Tuning a minibinder against a molybdenum ABC transporter ATP-binding protein

The starting design is a 78-residue minibinder that rests mainly through its second and third helices on its target, the ATP-binding protein of a molybdenum ABC transporter from Alphaproteobacteria. Every structure and binding outcome here comes from computation, with no experiment behind it.

Target sequence: MKNVVSIKTKISNFIINVNINIKEGINCFFGPSGAGKTSIINCIAGINKAKESKIIINDKTLEDTNKNIFVPIHKRNIGYVFQDSRLFPHLSIKKNLLYGLKLNHKKKKNFHYDEVINLLSLRHLLHRFPHNLSGGEKQRVAIGRALLCQPDLLLMDEPLASLDQDKKDELIKYIVKINEILSIPAIYVSHSISETFILADCVHFFKNGTLIYSGNRDEAINFYNKNENFIFRDSYIKGKVIKANLLEGLTEIKLGKDSLTVFSNTLHLDQNVIVKIKATDIIISTVIPDKLSSLNYLKTNIKEVFFQEGLACLILNYENNTIKALLTKKSYRKLNIKKGMQCYAIIKALNINDVTNVNLV

Starting binder sequence: MSEEEFKQIFENFIDILEKAEKKGIDPDDDLKKITKQIIKEVKEDRNVKDPEEKYKRRTHLIVMLAPLINYLEDLLEE

On binder helix 2, I34 lies against target F88, L91 and Y99. On helix 3, H60, V63 and M64 cover a largely aromatic surface that includes target Y80, F82 and F88. Acidic binder residues pair with target lysines K75, K95, K102 and K106. Each mutant is built on and compared with the working design, the best one so far.

What does Q37Y, on binder helix 2, do?

Result: The mutant is predicted to bind more tightly and becomes the working design. The glutamine only grazes target H90, whereas the tyrosine lies against F88, P89 and H90, probably burying more surface with its broad ring. Binder K33 also gains a backbone hydrogen bond with target H90.

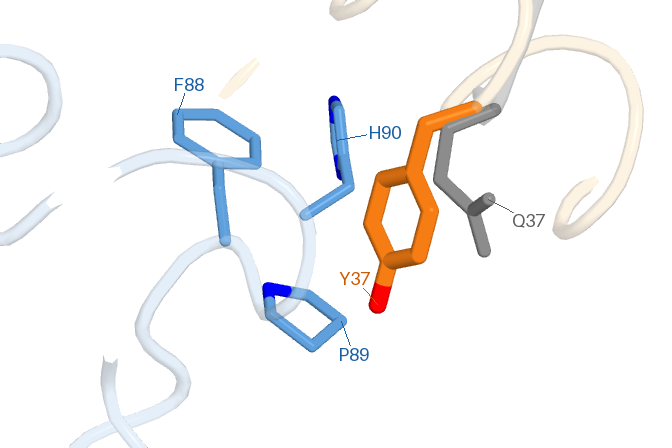
Q37Y beside target F88, P89 and H90, with the old side chain gray, the new one orange and target residues blue. Only one of the repeated predictions is pictured each time, with dashes for its possible hydrogen bonds; the text counts only contacts that most of the models share.

Does lengthening an acid late in helix 3, with D74E, matter?

Result: Predicted binding is about the same, so D74 stays. Neither acid does more than brush target K106.

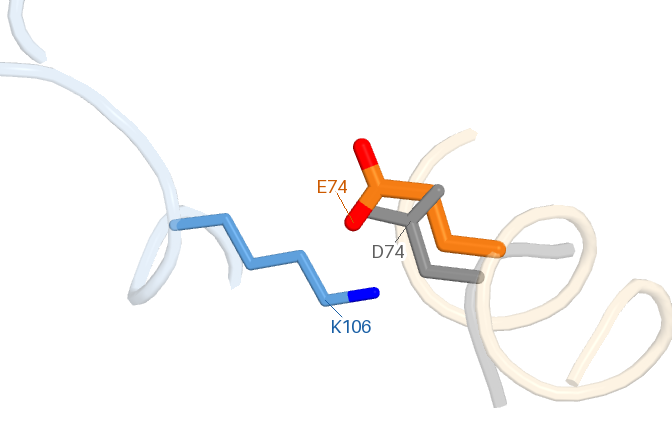
D74E beside target K106.

What about the same exchange on helix 2, D30E?

Result: The predicted stability of the complex hardly moves, and D30 is retained. Both acids rest against target K95 and form a salt bridge with it.

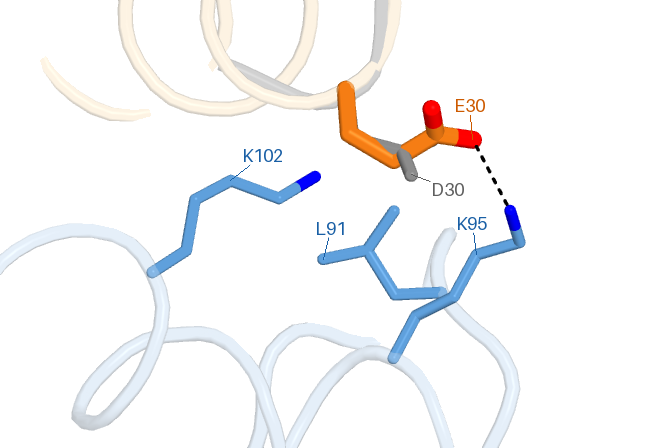
D30E with target L91, K95 and K102.

How does E53M/K56N/D74N, which removes charges along helix 3, fare?

Result: It is predicted to bind about as well as the working design and is not adopted. Binder E53 gives up a salt bridge to target R86, and none of the new side chains holds a lasting contact. Binder H60 also loses a hydrogen bond to the R86 backbone. As a group, these interactions seem dispensable.

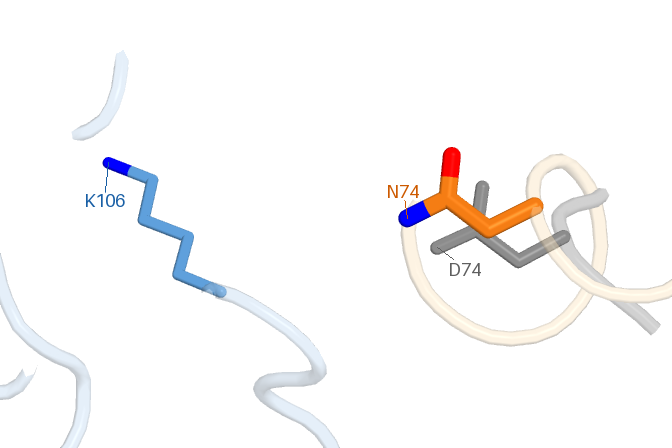
D74N beside target K106.

What follows from H60F/I62V/P67Q, in the middle of helix 3?

Result: The combination is predicted to stabilize the complex and joins Q37Y in the working design. F60 meets target F82 and R86, as the histidine did, and V62 keeps the contact with target I73. Q67 trades proline's contact with target L103 for a hydrogen bond to Y99. A less polar ring may suit target F82, and removing proline may steady the helix, but no one mutation can be given the credit.

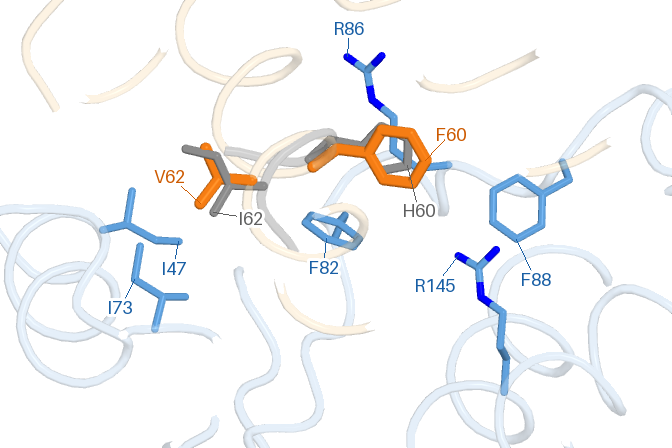
H60F and I62V among target residues including I73, F82 and R86.

What happens when E73Q turns a helix 3 acid into an amide?

Result: The prediction is essentially unchanged, and E73 stays. Glutamine preserves the hydrogen bond to target H74 but drops the salt bridge to K75, suggesting that this charge pair adds little.

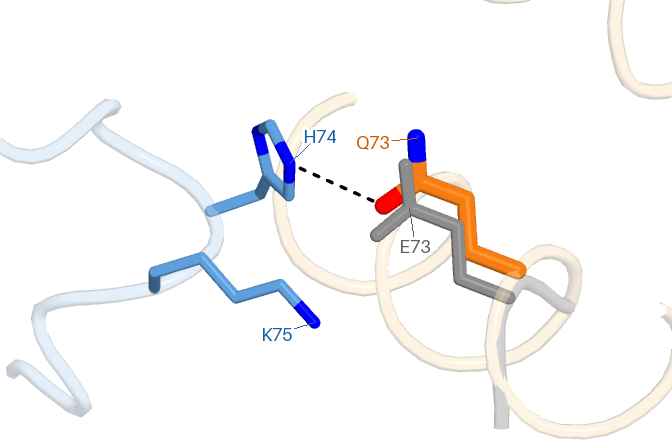
E73Q with target H74 and K75.

How does the complex respond to L31S/T59V/F60Y, which alters helices 2 and 3?

Result: The mutant is predicted to bind more weakly and is set aside. Binder L31 nestles against target Y99 and L103, while the small, polar serine only skims K102. V59 adds target N42 and I47 to its contact with Y80, and Y60 still meets F82 and R86. Lost leucine packing is a plausible cause, though the other mutations may contribute.

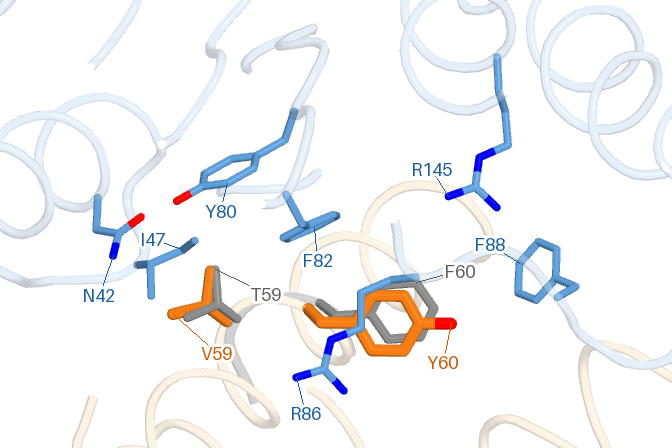
T59V and F60Y among target residues including N42, I47, Y80, F82 and R86.

What is the effect of trimming a helix 2 side chain with I34V?

Result: Binding is predicted to hold level, and I34 is kept. Valine no longer reaches target L91 but stays against F88 and Y99, which may be the more important partners.

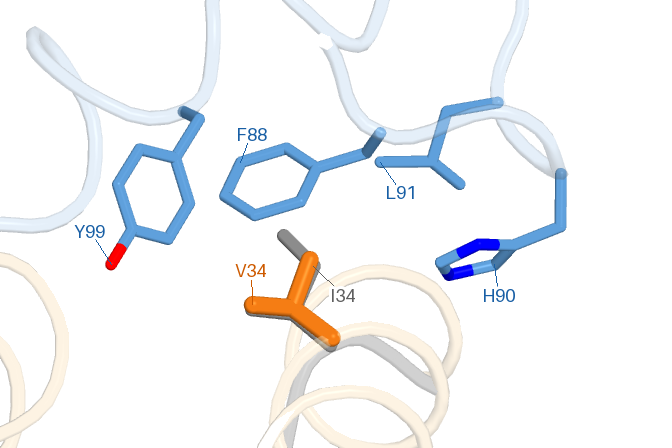
I34V with target F88, H90, L91 and Y99.

What does a charge reversal on helix 3, R57D, bring?

Result: It is predicted neither to stabilize nor to destabilize the complex, so R57 stays. The arginine sits near the like charge of target R86, and aspartate makes a salt bridge there instead. However, binder E53 loses its own bridge to R86, so the changes may cancel.

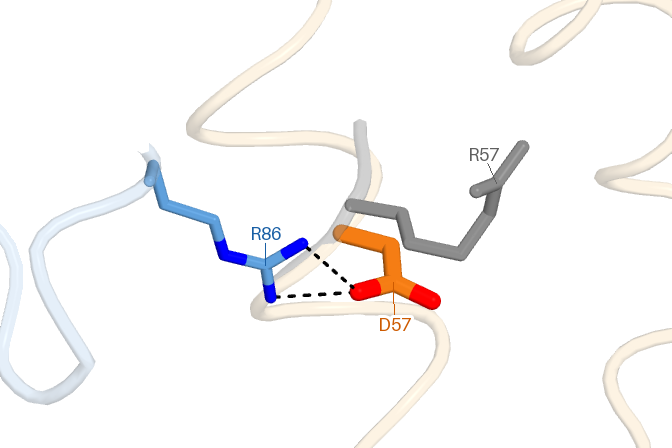
R57D beside target R86.

Does neutralizing a helix 2 acid with D30T make a difference?

Result: Little changes in predicted binding, and the working design stands. Threonine still touches target K95 but lacks aspartate's salt bridges to K95 and K102. Water competes for charged groups, which may explain why their loss costs so little.

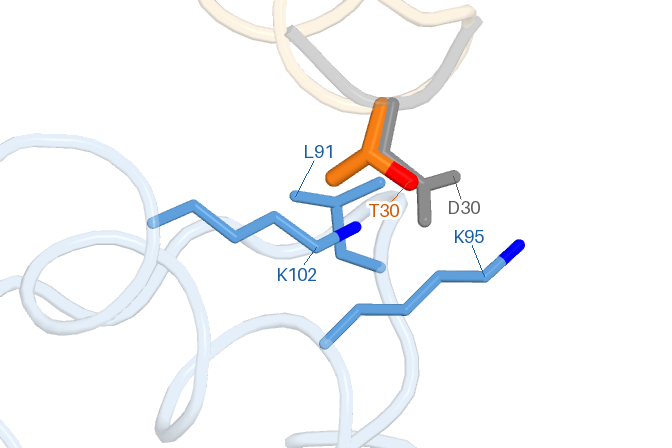
D30T with target L91, K95 and K102.

How do K33M/I34V/R57D, spread over helices 2 and 3, behave together?

Result: The mutant is predicted to bind about equally well and is not carried forward. M33 lies against target H90 and L91 and removes a positive charge near K95. V34 again lets go of target L91, and D57 again replaces binder E53 as the partner of target R86. Easing these repulsions brings no evident net gain.

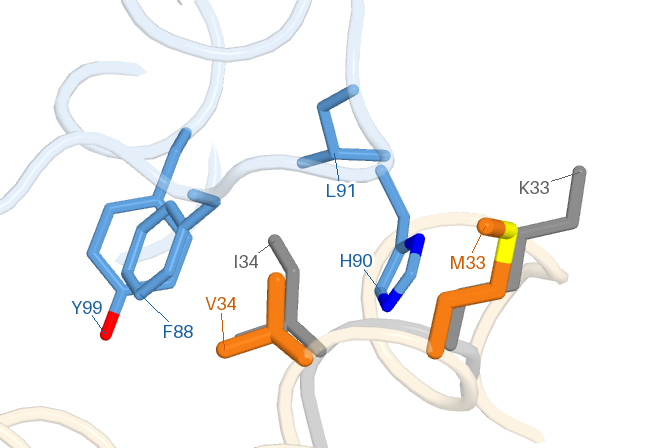
I34V and K33M with target F88, H90, L91 and Y99.

What comes of placing a bulky ring on helix 3 with N70W?

Result: The complex is predicted to be about as stable as before, so N70 remains. Tryptophan keeps the contact with target H74 and reaches K107, but gives up asparagine's hydrogen bond to K75. Binder D74 gains a salt bridge to target K106 as binder E73 loses one to K75, apparently an even trade.

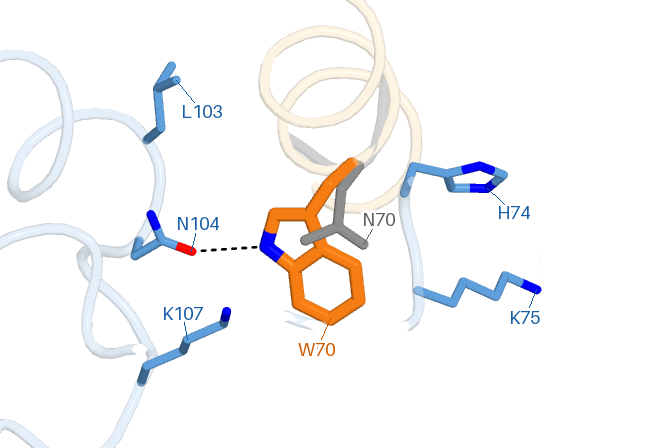
N70W among target residues including H74, K75 and K107.

Where does I34H/R57Q/F60Y, on helices 2 and 3, lead?

Result: These mutations are predicted to destabilize the complex and are dropped. H34 forms hydrogen bonds to target H90 and Y99 but loses isoleucine's contact with L91. Q57 replaces repulsion from target R86 with a hydrogen bond, and Y60 adds contact with target F88. The new bonds may not repay the cost of burying polar groups. F60Y also appears in the weaker L31S/T59V/F60Y prediction, which casts suspicion on its hydroxyl without isolating it.

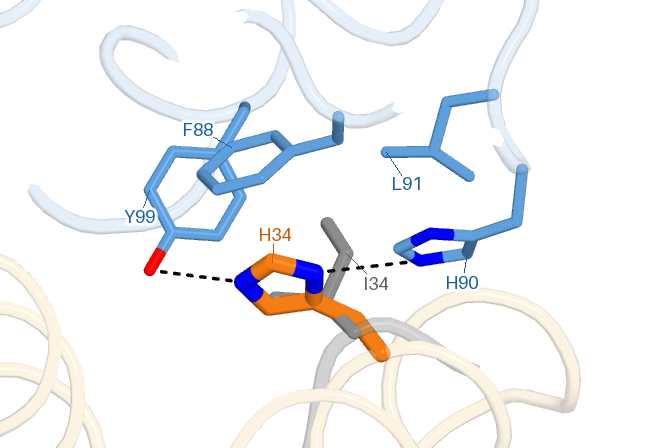
I34H with target F88, H90, L91 and Y99.

What if F60I exchanges a helix 3 ring for a branched side chain?

Result: The design is predicted to bind more weakly, so F60 stays. Both residues touch target F82 and R86, so their partners alone do not explain the difference. A flat ring probably fits against phenylalanine and arginine better than isoleucine does. Binder L31 also slips off target Y99 and L103, which may add to the cost.

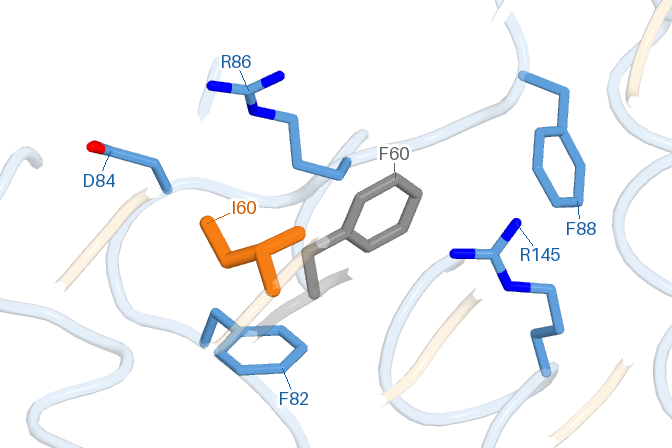
F60I among target residues including F82, R86 and F88.

How does R57L, a nonpolar replacement on helix 3, compare?

Result: Predicted binding is much the same, and the mutation is left out. Leucine removes the like charge beside target R86 but scarcely reaches that residue, and binder E53 again loses its salt bridge there.

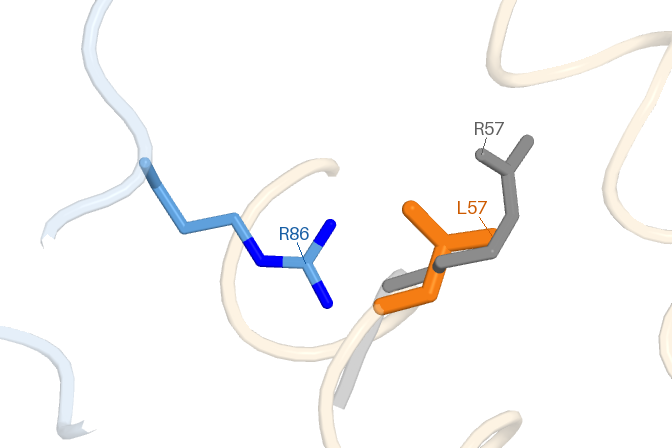
R57L beside target R86.

What does shortening the binder's C-terminal residue with E78D change?

Result: No appreciable shift in stability is predicted, and E78 stays. Aspartate keeps the salt bridge to target K106 without glutamate's packing against it, so that packing appears minor.

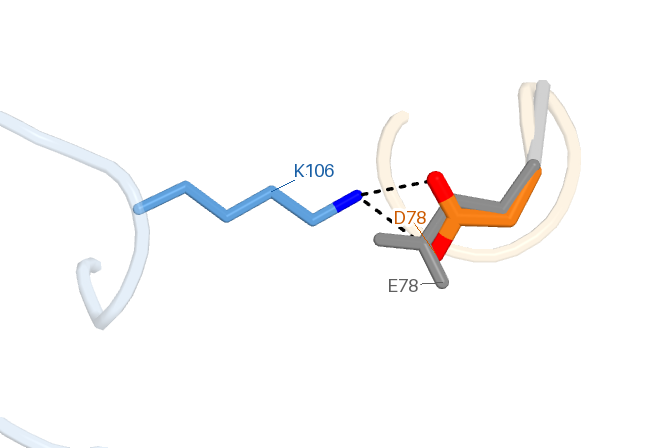
E78D beside target K106.

How does V63P, midway along helix 3, turn out?

Result: It is predicted to destabilize the complex severely, and V63 is retained. Valine sits against target Y80 and F82, whereas proline leaves both and touches I47. Proline also lacks the backbone NH needed for helical hydrogen bonding, so lost packing and helix strain probably compound each other.

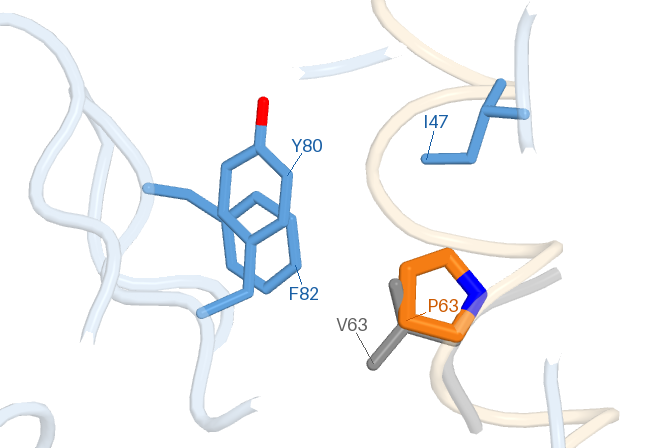
V63P with target I47, Y80 and F82.

The best design overall is Q37Y/H60F/I62V/P67Q. It is predicted to bind more tightly than the starting design, and its interface is modelled with confidence.

Final binder sequence: MSEEEFKQIFENFIDILEKAEKKGIDPDDDLKKITKYIIKEVKEDRNVKDPEEKYKRRTFLVVMLAQLINYLEDLLEE

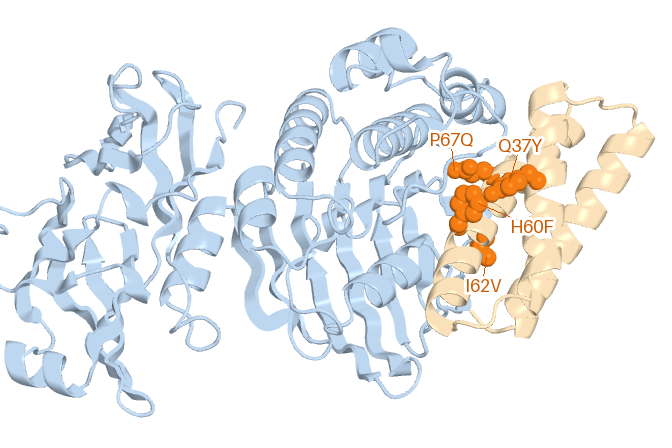
The final complex, with the target pale blue, the binder pale orange and the side chains of Q37Y/H60F/I62V/P67Q as orange spheres.

The predictions favor a binder that covers this target's aromatic and nonpolar surface. The clearest preferences are tyrosine at binder position 37 against target F88, P89 and H90, phenylalanine at 60 against target F82 and R86, and valine rather than proline at 63 against target Y80 and F82. Either isoleucine or valine serves at binder position 34. Support for binder L31, V62 and Q67 comes only from combined mutations.

The polar and charged binder positions 30, 53, 57, 70, 73, 74 and 78 tolerate the replacements tried, and rearranging their salt bridges does little for predicted binding. The predictions argue most strongly against proline at 63, and plainly against isoleucine at 60. Less certainly, they discourage adding polar groups at 31, 34 and 60, where nonpolar side chains already fit the target.